The target is the SbsA Ig-like domain-containing protein from Bacteria, and the binder is a nanobody; each chain is numbered sequentially as shown.

Target sequence: MKKTHAITLAASLGVALAYGAGNEITVGNMPPSVVKTVPACGDTEVDPDLKEITVTFSKDMMTEKMWSVCQISSEHYPKRRKDLFYRDGRTFVFPVILKPGKTYVMWFNRAQYNSFRDTGNRPAVPYQLVFKTKDK

Starting design: EVQLVESGGGLVQAGGSLRLFCAASGFTVSDYYIAWLRQAPGKRREWVALIAPKGRTYYADSVKDRFTISRDNAKNTVSLQMNSLKPEDTAIYFCARYGPNVPTLWGQGTQVTVSS

This is the structural model for those sequences.
């Protein structure tokens, strides 16, 4: 007698697991994601005089030294111009000194380095930023 | 080598209290965020409490006003005072470290069992 319409039972079980108290999927209980960067990922004409890289998250973050910015190599990682900080509750700022004609790669969170976290301690989905500066 | 070791778990009756300890070695606890998380059987690991380097504390709604996270810099430990315990607080409790330029570090966990 447990044969119900498989769609109904599966939907009921899935809904209970997905929408139950403590397990409900809402905007508020899902991890933060990167929604915008400056420069945009994939931009190959970035001004080498750009003074800061910014990353905007989908949710309010823990902002007091709660971040993980990772390199793939020192050659493709920008020089830090001054201390990292959040401009507001969602926009992280990495002040930089860039060189012309260079490709830069940065990770914002990775599996073991995941300290970009919302106010509920949820780690942000890892995001790779790749861009290239103009030649002189 | 960096390490976190939890202790203080055990069996307690509902309504009772228990204090957990997280001992750190190889780093200073006040330089990082230290958190308590827990994992009940069949459930995902969930955060419980967190203390920032400057001492601000954060709590999950389910434990707010019942649990207190605190730090003892002289002993290099973080503790979790758990009051008014409920059967749904039964879990393995872990401490963790977060912060810039370090990987997330986990302890091995300590079992808390709350009987009705």

Every structure here is a prediction, and designs are judged by how their modelled interfaces score, not by any binding measurement.

### Design 1: V102T and T104Q

Both replacements sit in CDR3 of the binder. V102 makes only light contact with the target's Q112 and Y113. T104 does more: its backbone pairs with that of Q112, and it hydrogen-bonds to N114. The double replacement scores far below the starting design, which remains the best design so far. Neither new side chain is placed reliably against the target, so the contacts cannot say which replacement is responsible. T102 is more polar than valine, which may suit this spot less well.

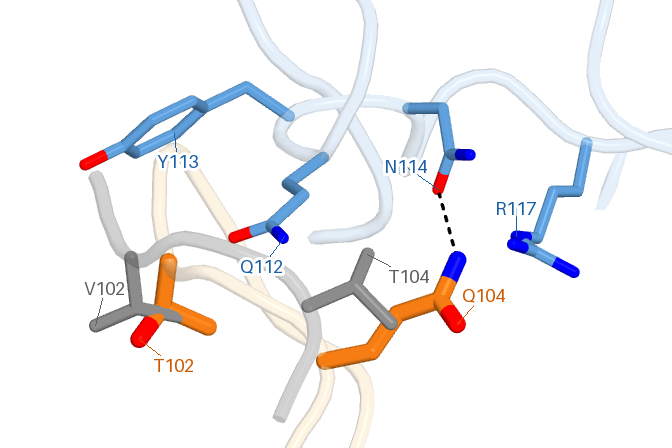
V102T and T104Q near target residues Q112, Y113 and N114, with the old side chains in gray, the new ones in orange and the target in blue. These views use one predicted model apiece and draw its polar contacts as dashes; some don't hold up in repeat predictions, and the text doesn't count them.

### Design 2: G99D and P100L

Two neighbors in CDR3 change together. G99 hydrogen-bonds through its backbone to the target's S115, while P100 rests against K65 and W67. With aspartate and leucine in their places, the design scores far below the best design so far, which stays unchanged. The model gives no trustworthy position for either residue. One possible reason is that a side chain at 99 crowds a place where glycine has none.

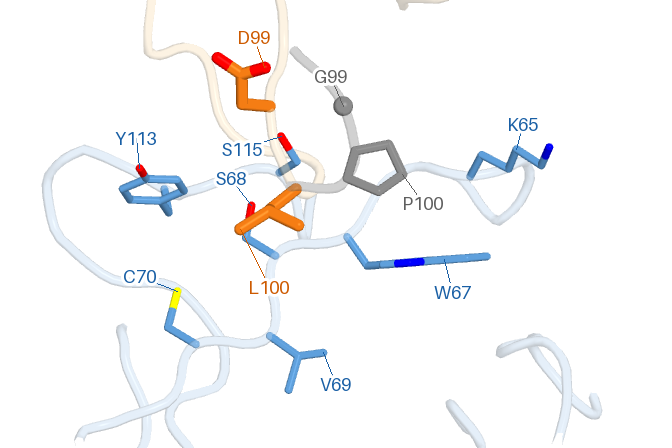
G99D and P100L laid onto the earlier design's pose, near target residues K65, W67 and S115.

### Design 3: K54I and P100H

K54, in CDR2, lies along the target's E64, and P100 in CDR3 again covers K65 and W67. The pair of replacements scores below the best design so far and is not kept. I54 still touches E64, but H100 reaches only W67 and loses K65. Isoleucine also gives up a positive charge beside the acidic E64, which may contribute; the two effects cannot be separated here.

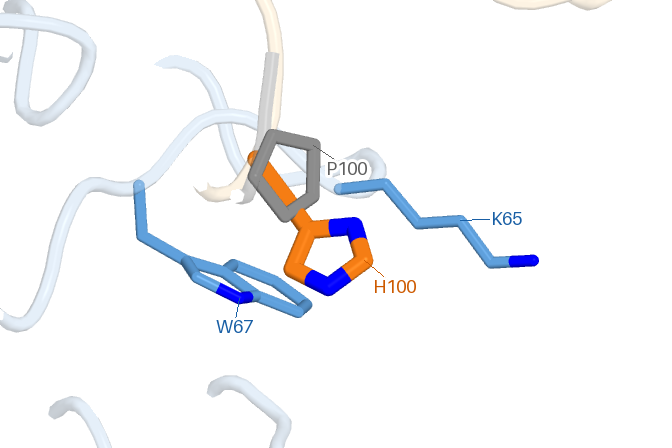
P100H beside target residues K65 and W67.

### Design 4: Y58L and G99M

Y58 in CDR2 packs against the target's M62, and G99 in CDR3 holds S115 through its backbone. Replacing them with leucine and methionine gives a design that scores far below the best design so far, which carries on as it was. Neither new residue has a dependable place in the model. The bulk of methionine at 99 may be hard to fit, though the change at 58 could matter just as much.

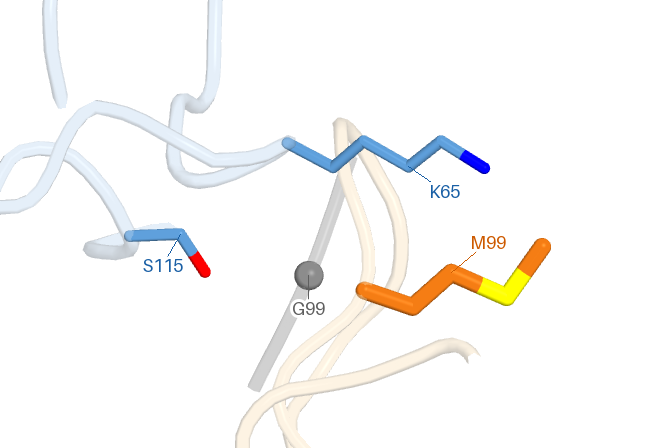
G99M near target residues K65 and S115.

### Design 5: P53L and K54Y

These neighbors lie in CDR2, facing the target's E64 and K65. P53 only grazes E64, while K54 packs on it. With leucine and tyrosine the design scores above the best design so far and takes its place, so L53 and Y54 are carried forward. L53 now lies against K65, and Y54 keeps the contact with E64. The gain probably reflects the larger surface these side chains offer, although the share of each is unknown.

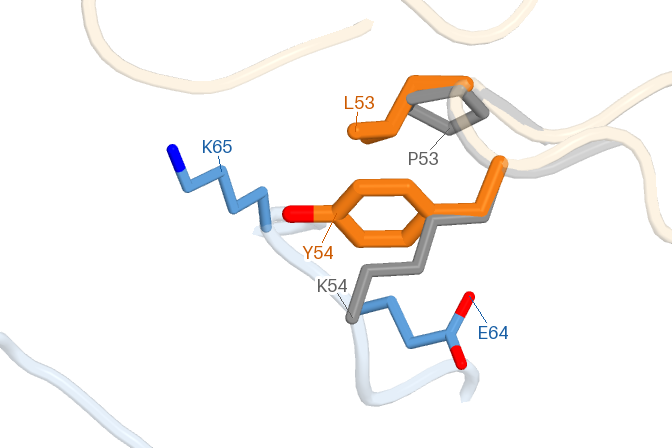
P53L and K54Y near target residues E64 and K65, with the old binder laid onto the new pose.

### Design 6: Y98H and G99A

Y98 in CDR3 packs on the target's M66 and R117, next to G99 with its backbone hydrogen bond to S115. Histidine and alanine replace them. The result scores far below the best design so far, which is retained, and the model settles on no reliable position for either residue. Histidine is smaller and more polar than tyrosine, so it probably covers M66 less well; whether alanine's extra methyl group also hurts is unclear.

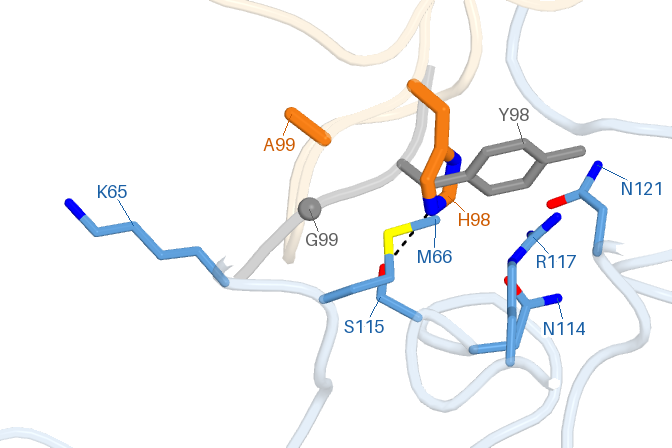
Y98H and G99A near target residues M66, S115 and R117.

### Design 7: Y33A and G99E

Y33 in CDR1 touches the target's M62, E64 and M66, and its side chain hydrogen-bonds to the backbone of E64. G99 keeps its usual link to S115. Alanine and glutamate take over, and the design scores level with the best design so far, which is therefore not replaced. A33 retains only M66, yet E99 preserves the backbone hydrogen bond to S115. Elsewhere, A52 packs on E64, Y54 hydrogen-bonds to it through its backbone, and W47 reaches M62, while L50 loses N121 and both P103 and T104 lose contacts with Q112. These gains and losses may roughly cancel.

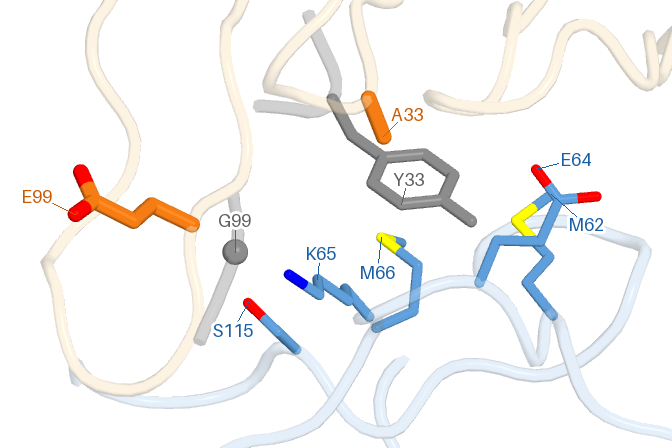
Y33A and G99E near target residues E64, M66 and S115.

### Design 8: Y98D and P103Q

Y98 again covers the target's M66 and R117, and P103, further along CDR3, packs on Q112 and Y113. Swapping in aspartate and glutamine gives a score far below the best design so far, which stands. D98 forms a salt bridge with R117 but no longer packs on M66, while Q103 keeps both of its neighbors. T104, though not itself replaced, loses its hydrogen bonds to Q112 and N114. A single charge pair probably does not make up for the lost aromatic surface.

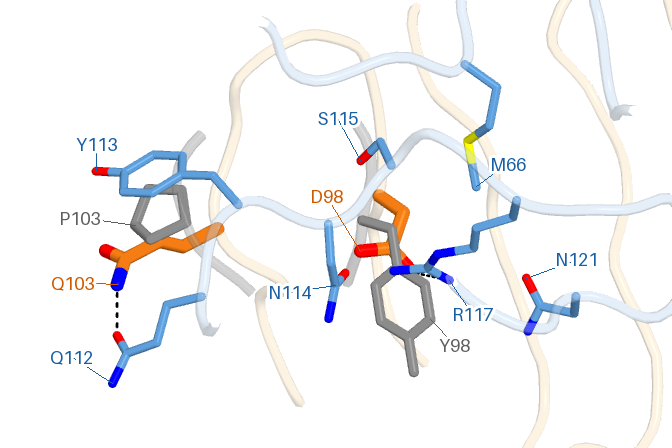
Y98D and P103Q near target residues M66, Q112, Y113 and R117.

### Design 9: Y33S and T104Q

Y33 contacts the target's M62, E64 and M66 and hydrogen-bonds to the backbone of E64. T104 pairs with Q112 through its backbone and hydrogen-bonds to N114. The serine and glutamine replacements score above the best design so far, so S33 and Q104 join L53 and Y54 in the design carried forward. S33 keeps only M66, while Q104 maintains both of the hydrogen bonds threonine had. A52 now packs on E64 and Y54 hydrogen-bonds to it through its backbone, which may offset what Y33 gave up.

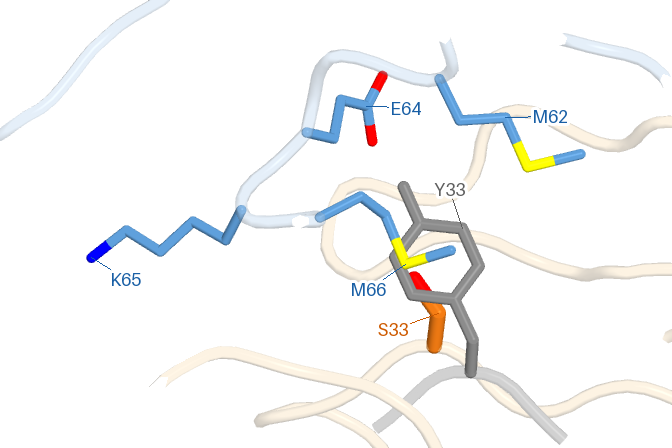
Y33S near target residues M62, E64 and M66.

### Design 10: L53E and V102R

L53 in CDR2 packs on the target's K65, and V102 in CDR3 sits loosely by Y113. Glutamate and arginine replace them. Despite a new salt bridge between E53 and K65, the design scores below the best design so far and is set aside. R102 still makes only slight contact, with Q112 and Y113. The listed contacts do not explain the drop.

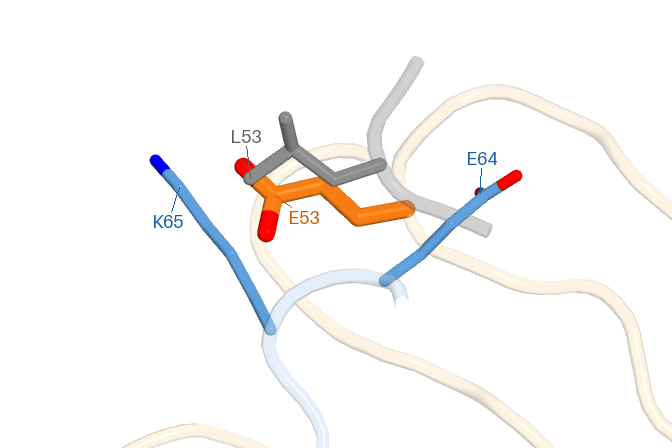
L53E near target residues E64 and K65.

### Design 11: L50V and Y58A

Both positions belong to CDR2 and meet at the target's M62; Y58 also packs on T119. The shorter valine and alanine score far below the best design so far, which remains in place. V50 now only brushes M62, and A58 has no lasting contact at all. The likely reason is simple: too little nonpolar surface is left over M62.

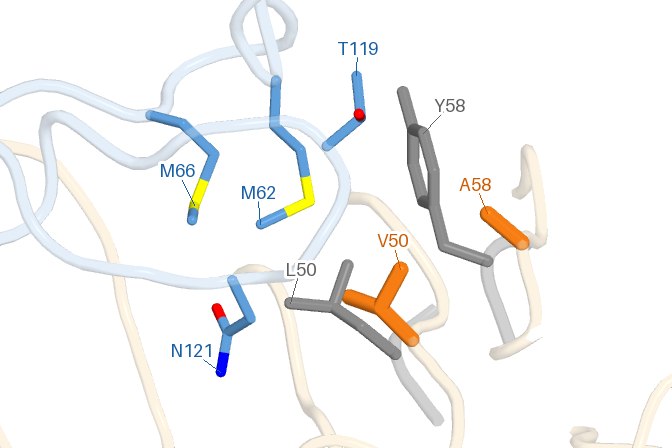
L50V and Y58A near target residues M62 and T119.

### Design 12: Y58L and P103W

Y58 spans the target's M62 and T119, while P103 in CDR3 lies on Q112 and Y113. Leucine at the first and tryptophan at the second bring the score far below the best design so far, which is unchanged. The model cannot place either residue with assurance. Tryptophan is much larger than proline and may not fit at 103, but the loss of tyrosine at 58 is an equally open explanation.

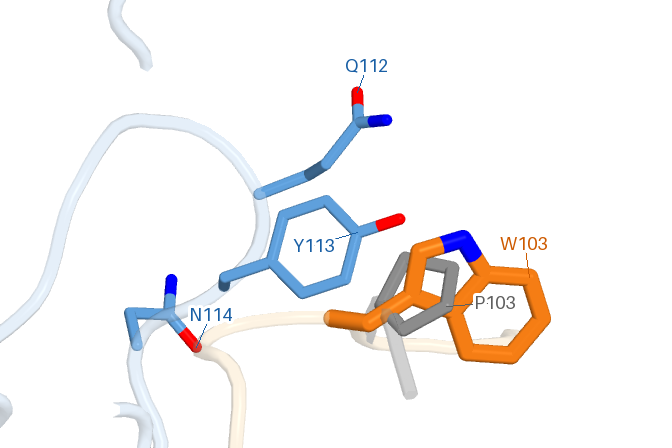
P103W laid onto the earlier design's pose, near target residues Q112, Y113 and N114.

### Design 13: L50Y and Y58E

The same CDR2 pair changes again, with L50 on the target's M62 and Y58 on M62 and T119. Now 50 becomes tyrosine and 58 becomes glutamate. The design scores far below the best design so far, which is kept, and neither replacement finds a settled position. A negative charge at 58 is poorly matched to nonpolar M62, which may be part of the problem.

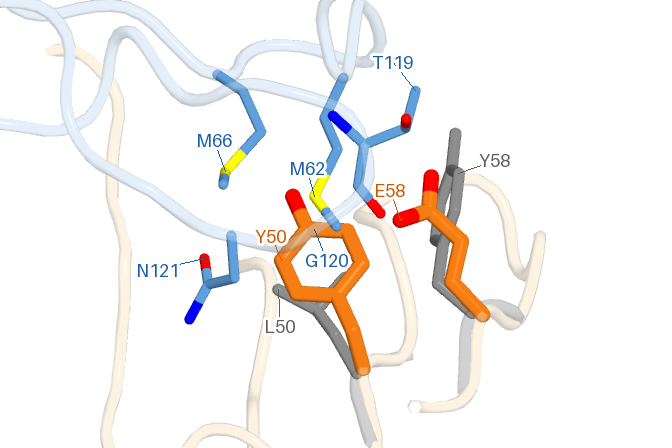
L50Y and Y58E laid onto the earlier design's pose, near target residues M62 and T119.

### Design 14: Y58H and N101S

Y58 packs on the target's M62 and T119; N101, in CDR3, has only faint contact with W67 and Y113. With histidine and serine instead, the design scores below the best design so far and is not adopted. H58 stays on M62 but loses T119, and S101 touches the same residues as lightly as before. The smaller, more polar ring at 58 is a plausible cause.

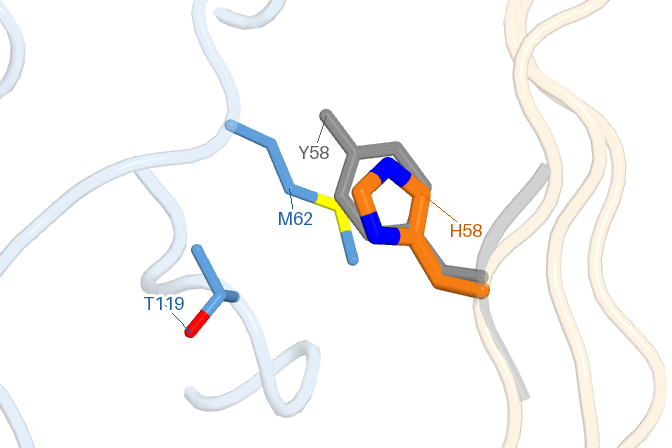
Y58H near target residues M62 and T119.

### Design 15: Y54M and Y58Q

Y54 packs on the target's E64 and hydrogen-bonds to it through its backbone, while Y58 covers M62 and T119. Methionine and glutamine replace these two CDR2 tyrosines, and the score falls far below the best design so far, which holds its place. M54 preserves both contacts with E64, but Q58 only skims M62 and T119. New links from R44 to the backbone of A18 and from R56 to E64, the latter a salt bridge, do not rescue the score. Glutamine's polar side chain probably covers M62 poorly.

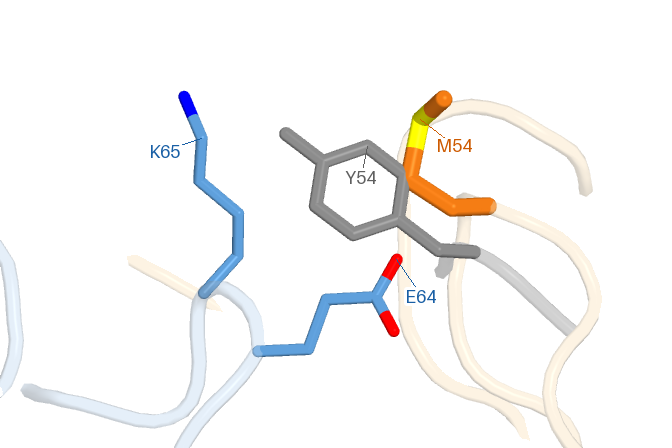
Y54M near target residues E64 and K65.

### Design 16: R56T and Y98L

R56 in CDR2 lies loosely near the target's E64. Y98 packs on M66, R117 and N121 and also hydrogen-bonds to N121. Threonine and leucine in their places score below the best design so far, which stays. T56 gains a hydrogen bond to E64, and L98 still covers M66 and R117, but both contacts with N121 are gone. Leucine lacks tyrosine's aromatic ring and hydroxyl, which may account for the loss.

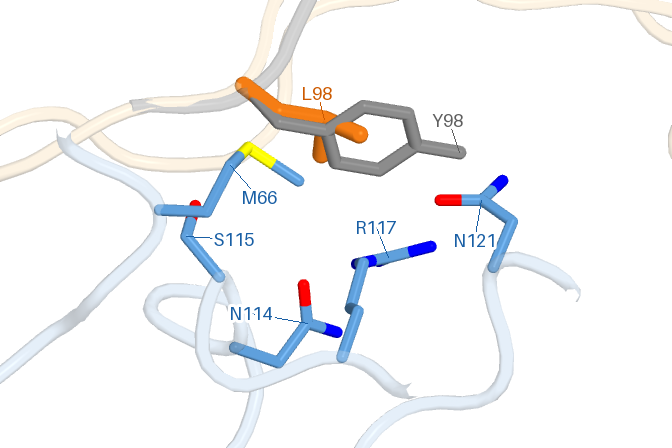
Y98L near target residues M66, R117 and N121.

### Design 17: A52N and Y98W

A52 in CDR2 packs on the target's E64, and Y98 holds M66, R117 and N121, with a hydrogen bond to the last. Asparagine and tryptophan replace them. This design scores above the best design so far and supersedes it, with N52 and W98 retained. N52 hydrogen-bonds to E64, while W98 covers M66, S115 and R117 and hydrogen-bonds to N114. Q104 also gains a hydrogen bond to Q112, although Y54 loses its backbone link to E64. Tryptophan's larger aromatic surface may help, but asparagine's share is not isolated.

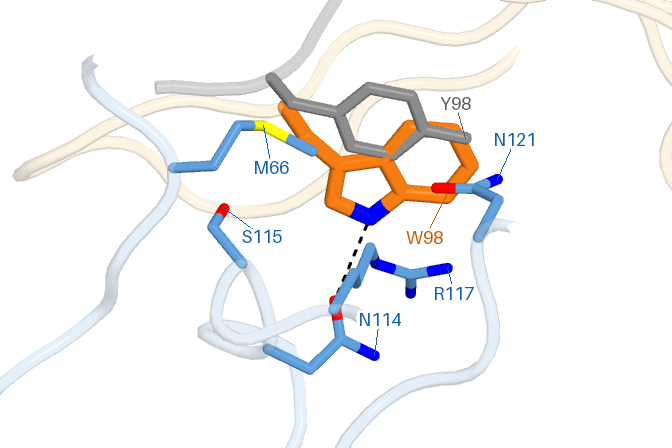
Y98W near target residues M66, N114, S115 and R117.

### The best design overall

The last design is the best overall, scoring far above the start. It carries Y33S, A52N, P53L, K54Y, Y98W and T104Q, and its interface is predicted with confidence.

Final design: EVQLVESGGGLVQAGGSLRLFCAASGFTVSDYSIAWLRQAPGKRREWVALINLYGRTYYADSVKDRFTISRDNAKNTVSLQMNSLKPEDTAIYFCARWGPNVPQLWGQGTQVTVSS

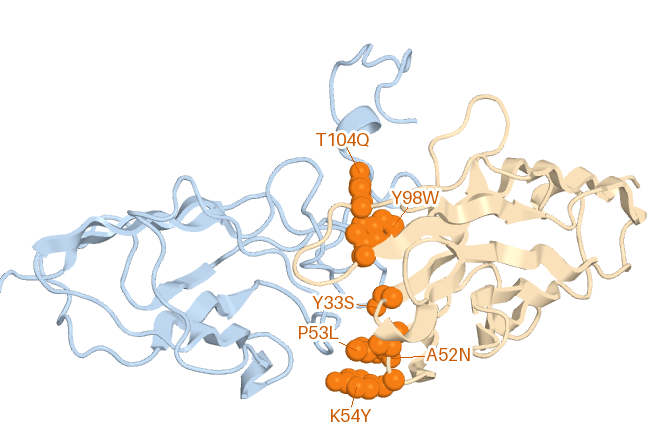
The whole final complex, with the target in pale blue, the binder in pale orange and the side chains that differ from the start as orange spheres.

### What this target wants from a binder

The predictions favor a broad aromatic side chain at 98, over the target's M66 and R117. Tryptophan appears in the best design, while histidine, aspartate and leucine all appear in designs that lose. At 58, tyrosine over M62 and T119 looks hard to replace: leucine, alanine, glutamate, histidine and glutamine all come with lower scores. Leucine at 50 shares M62, but its replacements were tried only alongside changes at 58, so its own importance is less certain.

Around E64 and K65, the favored set is asparagine at 52, leucine at 53 and tyrosine at 54. Serine is accepted at 33, where a large side chain seems unnecessary.

In CDR3, glycine at 99 is the safest choice for keeping the backbone hydrogen bond to S115. Aspartate, methionine and alanine occur in losing designs, yet glutamate holds level, so the rule is not absolute. Prolines at 100 and 103 are best left alone, as is valine at 102, though each was tested only in combination. Glutamine at 104 suits Q112 and N114 in the best design, even though it also appears in a poor one beside V102T.

The main things to avoid are small or charged residues at 58, trading the aromatic at 98 for a salt bridge, and counting on one new polar contact to repay lost packing. Since replacements came in pairs, each of these lessons is a leaning, not a proof.